Our target is a bacterial protein containing a Phage-Barnase-EndoU-ColicinE5/D-RelE like nuclease 2 domain. The site is a largely acidic helical surface, flanked by a strand and loops with hydrophobic side chains.

The target sequence, possibly a single domain: MKTERNILKMKKWTVQDRYGNMIYMTEERWNHILESRPELEPFLDEFLETIRTGRRRQDALIPNEYRYYKQFDELLPDNNHLVTVVIFKTRVDDAGNYVRNNFVVTGWAKSIILKR

Our starting binder, an antibody Fv: VH: EVQLQESGPSLVKPSQTLSLTCSVTGDSVTVLRRSWIRKFPGNKLEYMGYINLFGDTYYHPSLKSRISITRDTSKNQYYLQLNSVTTEDTATYYCARGKGFYWGQGTSVTVSS VL: DIVLTQSPATLSVTPGDSVSLSCRASQSVLKLLHWYQQKSHESPRLLIKYAKYLESGIPSRFSGSGSGTDFTLSINSVETEDFGMYFCQQLMNGLYTFGGGTKLEIK

Every structure and effect on binding here is a computational judgment, not a measurement. H: and L: mark the antibody's heavy and light chains, each numbered sequentially, and unprefixed residues are the target's.

## Step 1: H:53 and H:56

We begin with L to W at position H:53 and D to V at position H:56. The leucine rests against D45, while the aspartate grazes K2. The pair is predicted to be neutral, so we keep the starting design. In a shifted pose, the tryptophan spans D45, E46 and E49 and hydrogen-bonds to E49, with no evident net benefit.

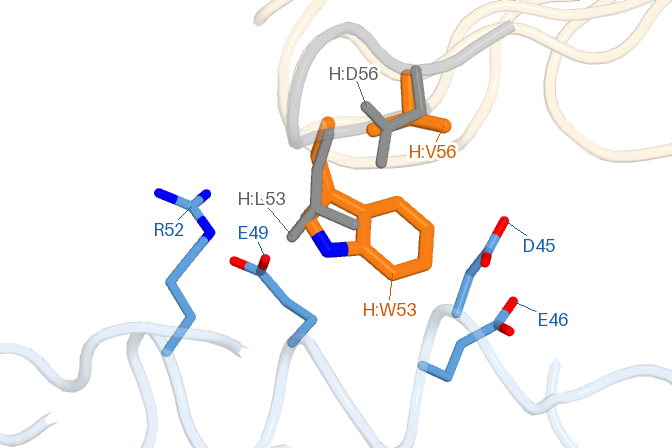
H:L53 to W and H:D56 to V, overlaid on the new pose near D45, E46, E49 and R52, with old side chains gray, new ones orange and target residues blue. These views use one predicted model apiece and draw its polar contacts as dashes; only those that persist from model to model count as bonds in the text.

## Step 2: H:33 and H:58

Next come R to Y at position H:33 and Y to F at position H:58. Only the arginine has steady contacts, a salt bridge and backbone hydrogen bond to D45. The modelled interface deteriorates sharply, and the antibody cannot be placed reliably. Losing that charge pair is a plausible cause.

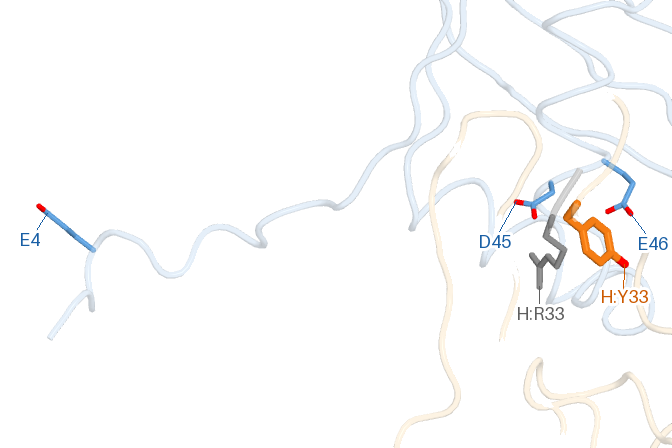
H:R33 to Y, with E4, D45 and E46.

## Step 3: H:31 and H:50

We try V to Q at position H:31, which brushes R52, and Y to N at position H:50, which has no stable contact. Predicted affinity is essentially unchanged, and neither is kept. Neither new side chain engages the target, which probably explains it.

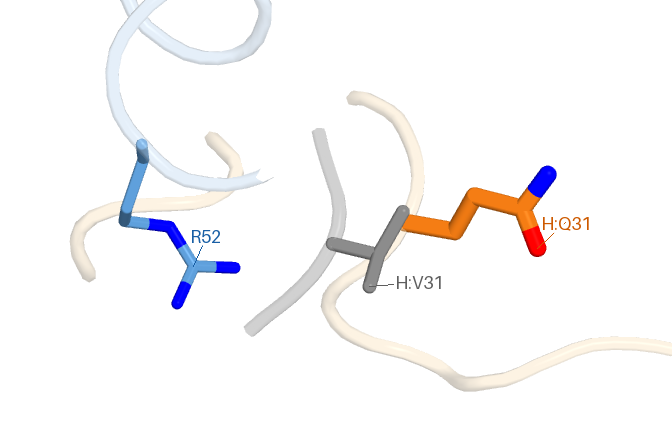
H:V31 to Q, with R52.

## Step 4: H:32 and L:93

Here we make L to R at position H:32, which lies against D45 and E46, and N to R at position L:93, which skims E41. The modelled interface holds level, so we keep neither. The pose shifts, and H:R32 meets F72 and pairs with D73, while L:Y50 leaves F43. Gains and losses may cancel.

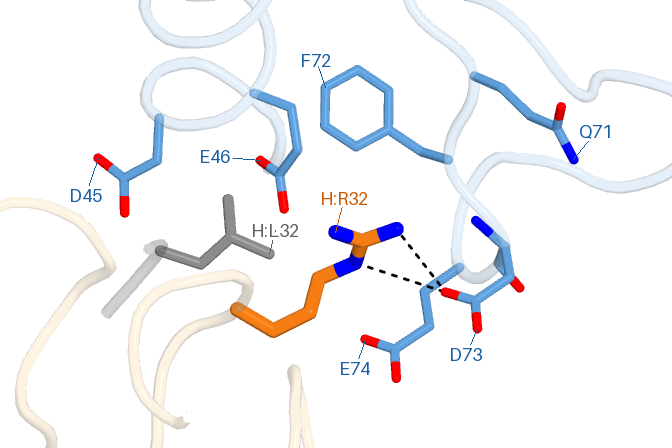
H:L32 to R, with D45, E46, F72 and D73.

## Step 5: H:101 and L:50

Now take F to I at position H:101 and Y to P at position L:50. The phenylalanine leans on E74; the tyrosine covers F43, L75, L76 and P77 and hydrogen-bonds to the L75 backbone. Predicted affinity is lower. No dependable pose emerges, perhaps because aromatic packing is lost from both chains.

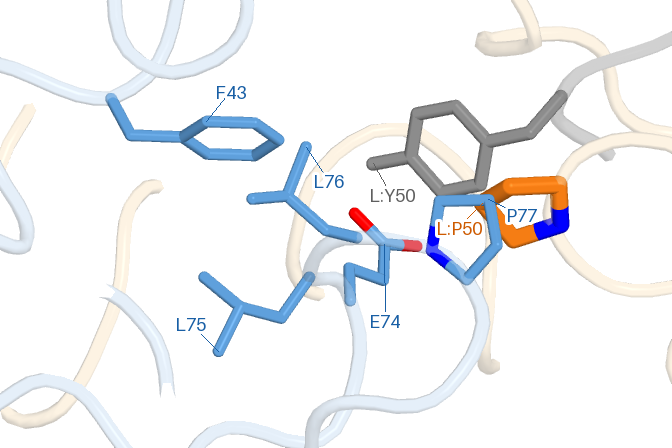
L:Y50 to P, with F43 and E74 through P77.

## Step 6: H:99 and L:50

Y to A at position L:50 removes that same ring, alongside K to R at position H:99, whose lysine engages P42 and E46. This is predicted to be neutral and is not retained. In an altered pose, the alanine reaches only L76, while the arginine bridges E46 and E74, possibly compensating.

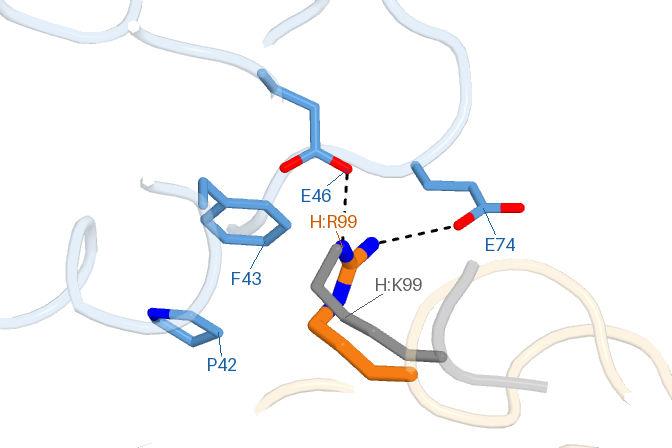
H:K99 to R, with P42, F43, E46 and E74.

## Step 7: H:53 and H:97

We combine L to F at position H:53, against D45, with R to Q at position H:97, which forms a salt bridge to E74. The modelled interface deteriorates, leaving the pose uncertain. Since H:53 tolerates tryptophan in step 1, the missing charge is the likelier cause.

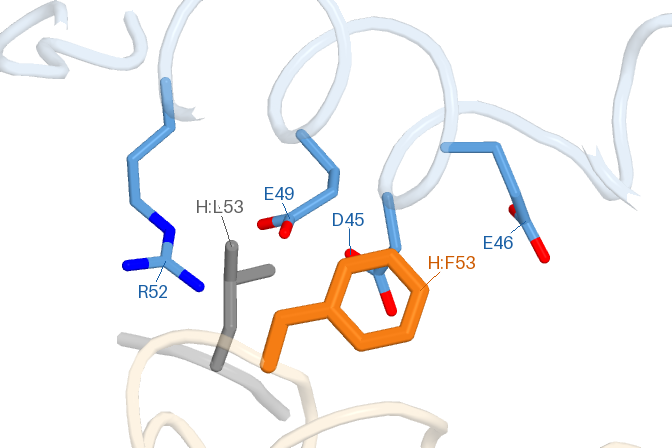
H:L53 to F, with D45, E46, E49 and R52.

## Step 8: H:56 and H:97

D to P at position H:56, grazing K2, comes with R to G at position H:97, the partner of E74. Predicted affinity is much lower, with no trustworthy pose. Besides removing the salt bridge, these substitutions may disturb the loop backbones.

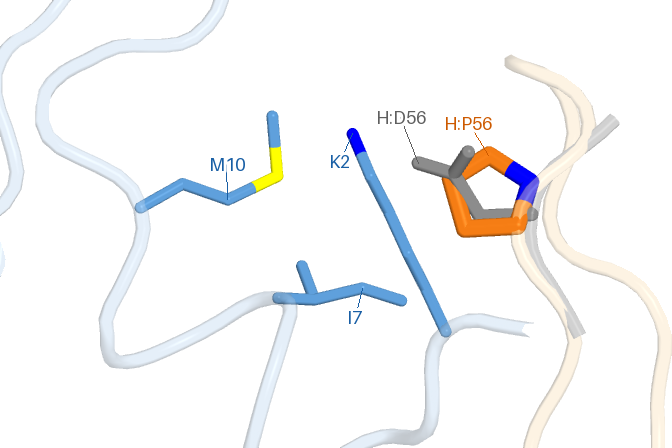
H:D56 to P, overlaid on the earlier pose near K2, I7 and M10.

## Step 9: H:56 and L:50

Next are D to E at position H:56, near K2, and Y to D at position L:50, over F43 and L75 through P77. The pair is predicted to be strongly deleterious. The pose is unresolved, but a carboxylate probably suits this hydrophobic patch beside E74 poorly.

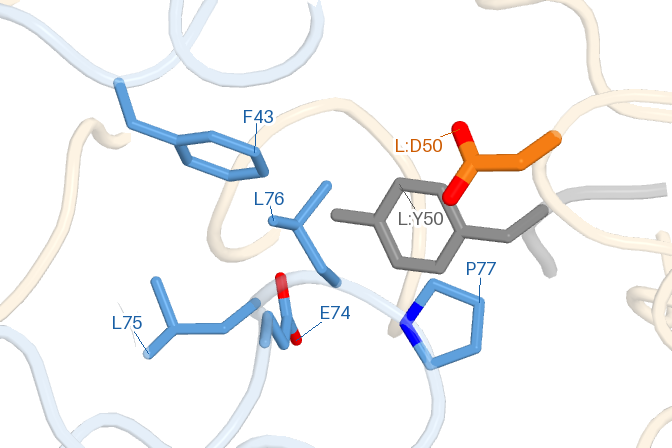
L:Y50 to D, with F43 and E74 through P77.

## Step 10: H:52 and H:56

We make N to H at position H:52 and D to Y at position H:56, which lightly touch D45 and K2 respectively. Predicted affinity is lower. Without a reliable pose, the contacts do not tell us why.

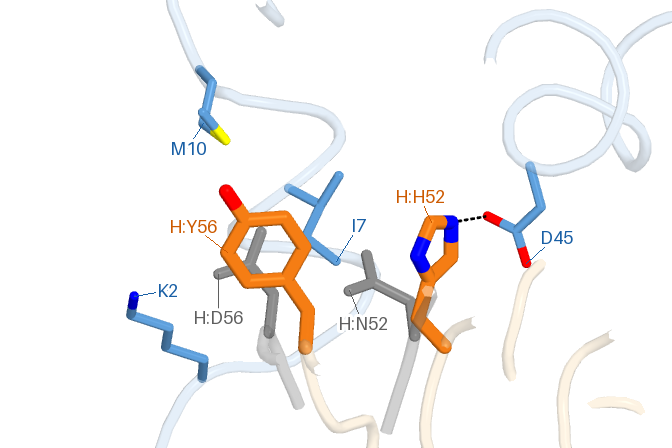
H:N52 to H and H:D56 to Y, with K2, I7, M10 and D45.

## Step 11: H:32 and L:52

Still on the starting design, we try L to G at position H:32, against D45 and E46, and K to S at position L:52, which lacks steady contact. The modelled interface improves, making this the best design so far. Neither new residue engages the target, but H:R97 gains a salt bridge to D73, H:Y102 a hydrogen bond to D73, and H:K99 a backbone hydrogen bond to E74. Removing bulk may let CDR-H3 settle closer, though neither substitution is tested alone.

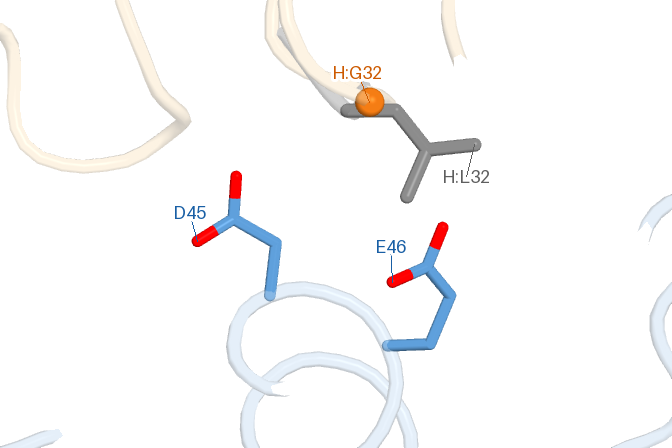
H:L32 to G, with D45 and E46.

## Step 12: H:54 and H:58

To that we add F to V at position H:54, which sits on V15 and L48, and Y to E at position H:58, which has no regular partner. Predicted affinity is higher, and both carry forward. The valine only skims W13 through V15 and L48, and the glutamate stays free. However, H:N52 now hydrogen-bonds to D45 and H:L53 reaches L48, while H:R33 loses packing against D45. The pair may seat CDR-H2 better.

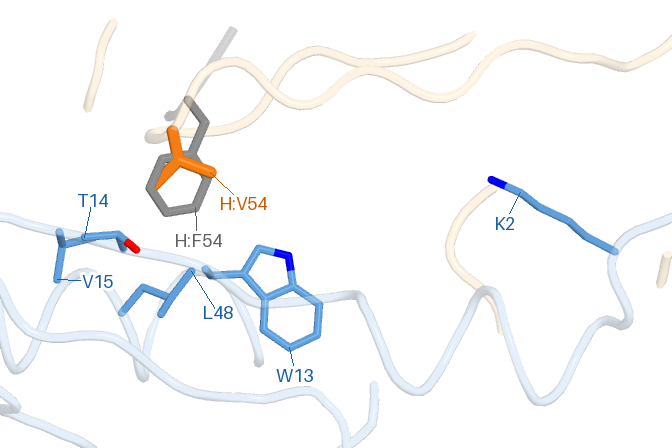
H:F54 to V, with W13, T14, V15 and L48.

## Step 13: H:56 and H:98

Consider D to S at position H:56, by now hydrogen-bonded to W13, and G to R at position H:98, grazing E74. Against the best design so far, this is predicted to be deleterious. The serine hardly reaches W13. The arginine bonds to P42 and E46, but H:R97 loses its E74 bridge and H:K99 its P42 hydrogen bond, suggesting competition between neighbours.

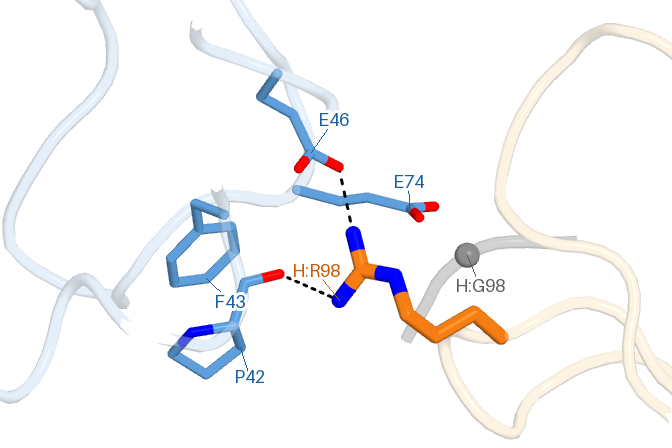
H:G98 to R, with P42, F43, E46 and E74.

## Step 14: H:99 and L:92

We turn to K to T at position H:99 and M to F at position L:92. The lysine ties together P42, F43, E46 and E74; the methionine brushes E41. The modelled interface deteriorates. Both new residues make only glancing contact, and threonine, short and uncharged, presumably cannot replace the bridge to E46.

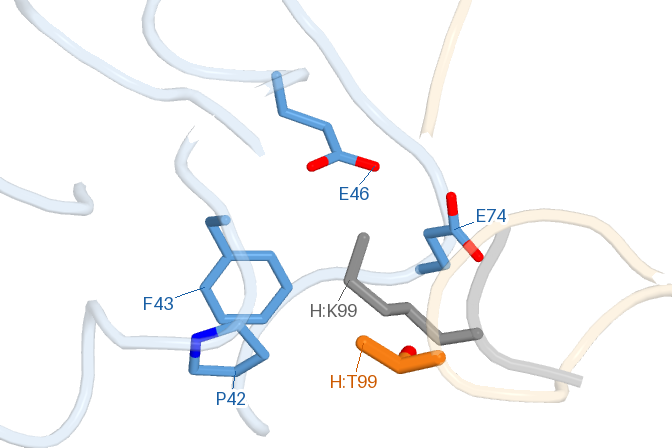
H:K99 to T, with P42, F43, E46 and E74.

## Step 15: H:98 and L:32

G to H at position H:98, near E74, accompanies L to K at position L:32, which rests on E39 and P42. Predicted affinity is far lower, and the placement is uncertain. Crowding in CDR-H3 or lost hydrophobic contact with P42 could be responsible.

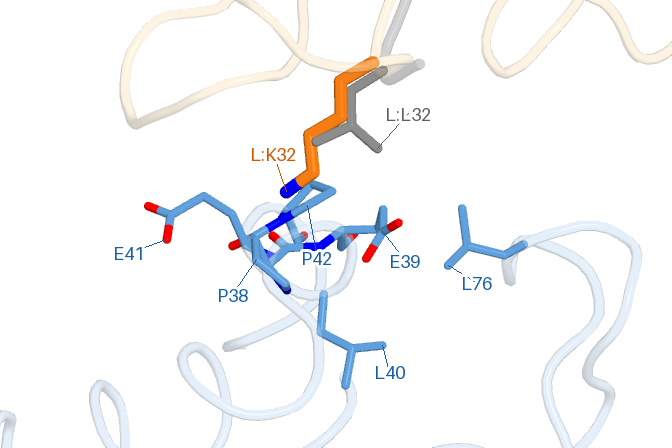
L:L32 to K, overlaid on the earlier pose near P38 through P42 and L76.

## Step 16: H:33 and L:50

Now come R to H at position H:33, salt-bridged to D45, and Y to L at position L:50, which covers its hydrophobic patch and bonds to the E74 backbone. The modelled interface deteriorates greatly, with no convincing pose. Probably neither replacement can preserve those polar interactions.

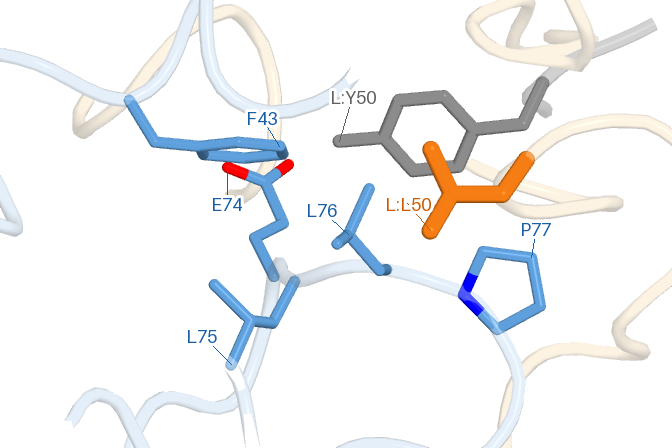
L:Y50 to L, with F43 and E74 through P77.

## Step 17: H:98 and H:99

We pair G to R at position H:98, beside E74, with K to Y at position H:99, which holds P42, F43, E46 and E74. This is predicted to be strongly deleterious. The arginine bridges E46 and E74, but the tyrosine retains only P42, and H:T30 loses a hydrogen bond to R52. Apparently, moving the charge along the loop does not reproduce the lysine's fit.

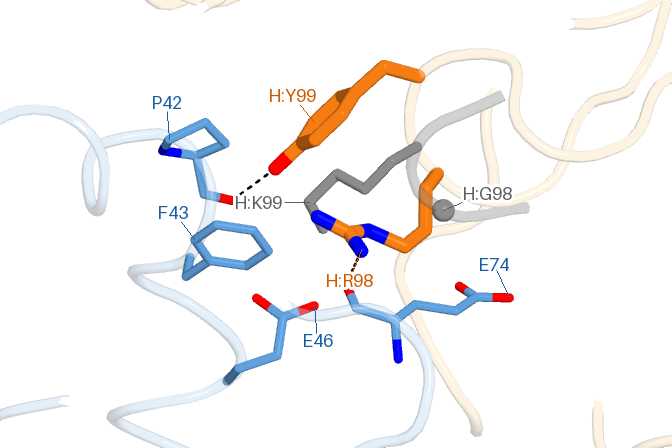
H:G98 to R and H:K99 to Y, overlaid on the new pose near P42, F43, E46 and E74.

## Step 18: H:100 and L:93

We try G to L at position H:100 and N to G at position L:93, neither in steady contact. The pair is predicted to be beneficial, and we keep it. The leucine just brushes E74 and the glycine stays clear, yet H:F101 gains a backbone hydrogen bond to E74 and H:Y102 settles against D73. Hydrogen bonds from H:D56 to W13 and L:Y96 to P42 disappear. The benefit may come indirectly, through loop shape.

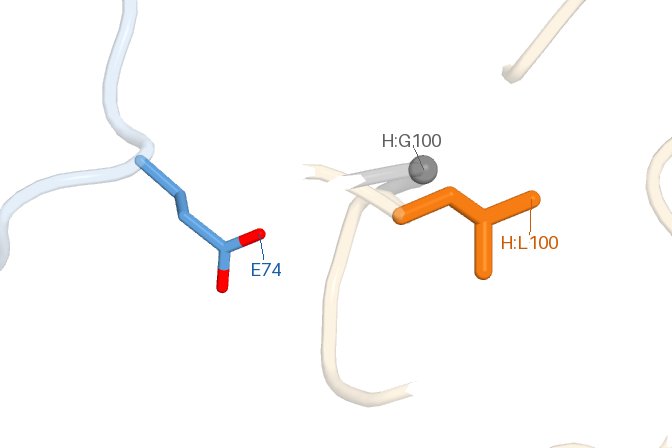
H:G100 to L, with E74.

## What the predictions favor

The best design combines steps 11, 12 and 18. Its predicted affinity is much higher than at the start, with moderate confidence in the modelled interface.

Its sequence: VH: EVQLQESGPSLVKPSQTLSLTCSVTGDSVTVGRRSWIRKFPGNKLEYMGYINLVGDTEYHPSLKSRISITRDTSKNQYYLQLNSVTTEDTATYYCARGKLFYWGQGTSVTVSS VL: DIVLTQSPATLSVTPGDSVSLSCRASQSVLKLLHWYQQKSHESPRLLIKYASYLESGIPSRFSGSGSGTDFTLSINSVETEDFGMYFCQQLMGGLYTFGGGTKLEIK

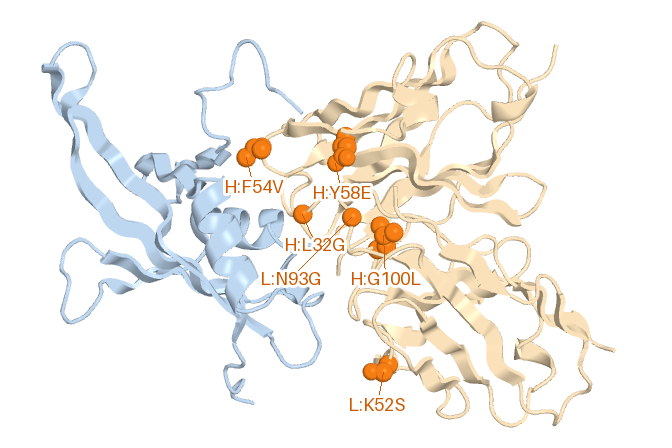
The final complex, with the target pale blue, the binder pale orange and substituted side chains as orange spheres.

The predictions favor precisely placed positive charges: H:R97 facing D73 and E74, and a long basic side chain at H:99 reaching E46, supported by aromatic H:F101 and H:Y102. Polar H:N52 and H:T30 bond to D45 and R52, while hydrophobic H:L53 covers L48. On the light chain, they favor L:L30 and L:L32 over P38, E39 and P42, and L:Y50 over F43 and L75 through P77, although alanine is tolerated there alongside H:R99.

Because substitutions come in pairs, single-position lessons remain inferences. Smaller residues at H:32 and H:54 and leucine at H:100 accompany better contacts by other residues. H:R33 seems worth keeping, though it is not among the final design's main contacts. The predictions argue against bulk at H:98, charge at L:32 or L:50, and removing the positive charge from H:97 or H:99.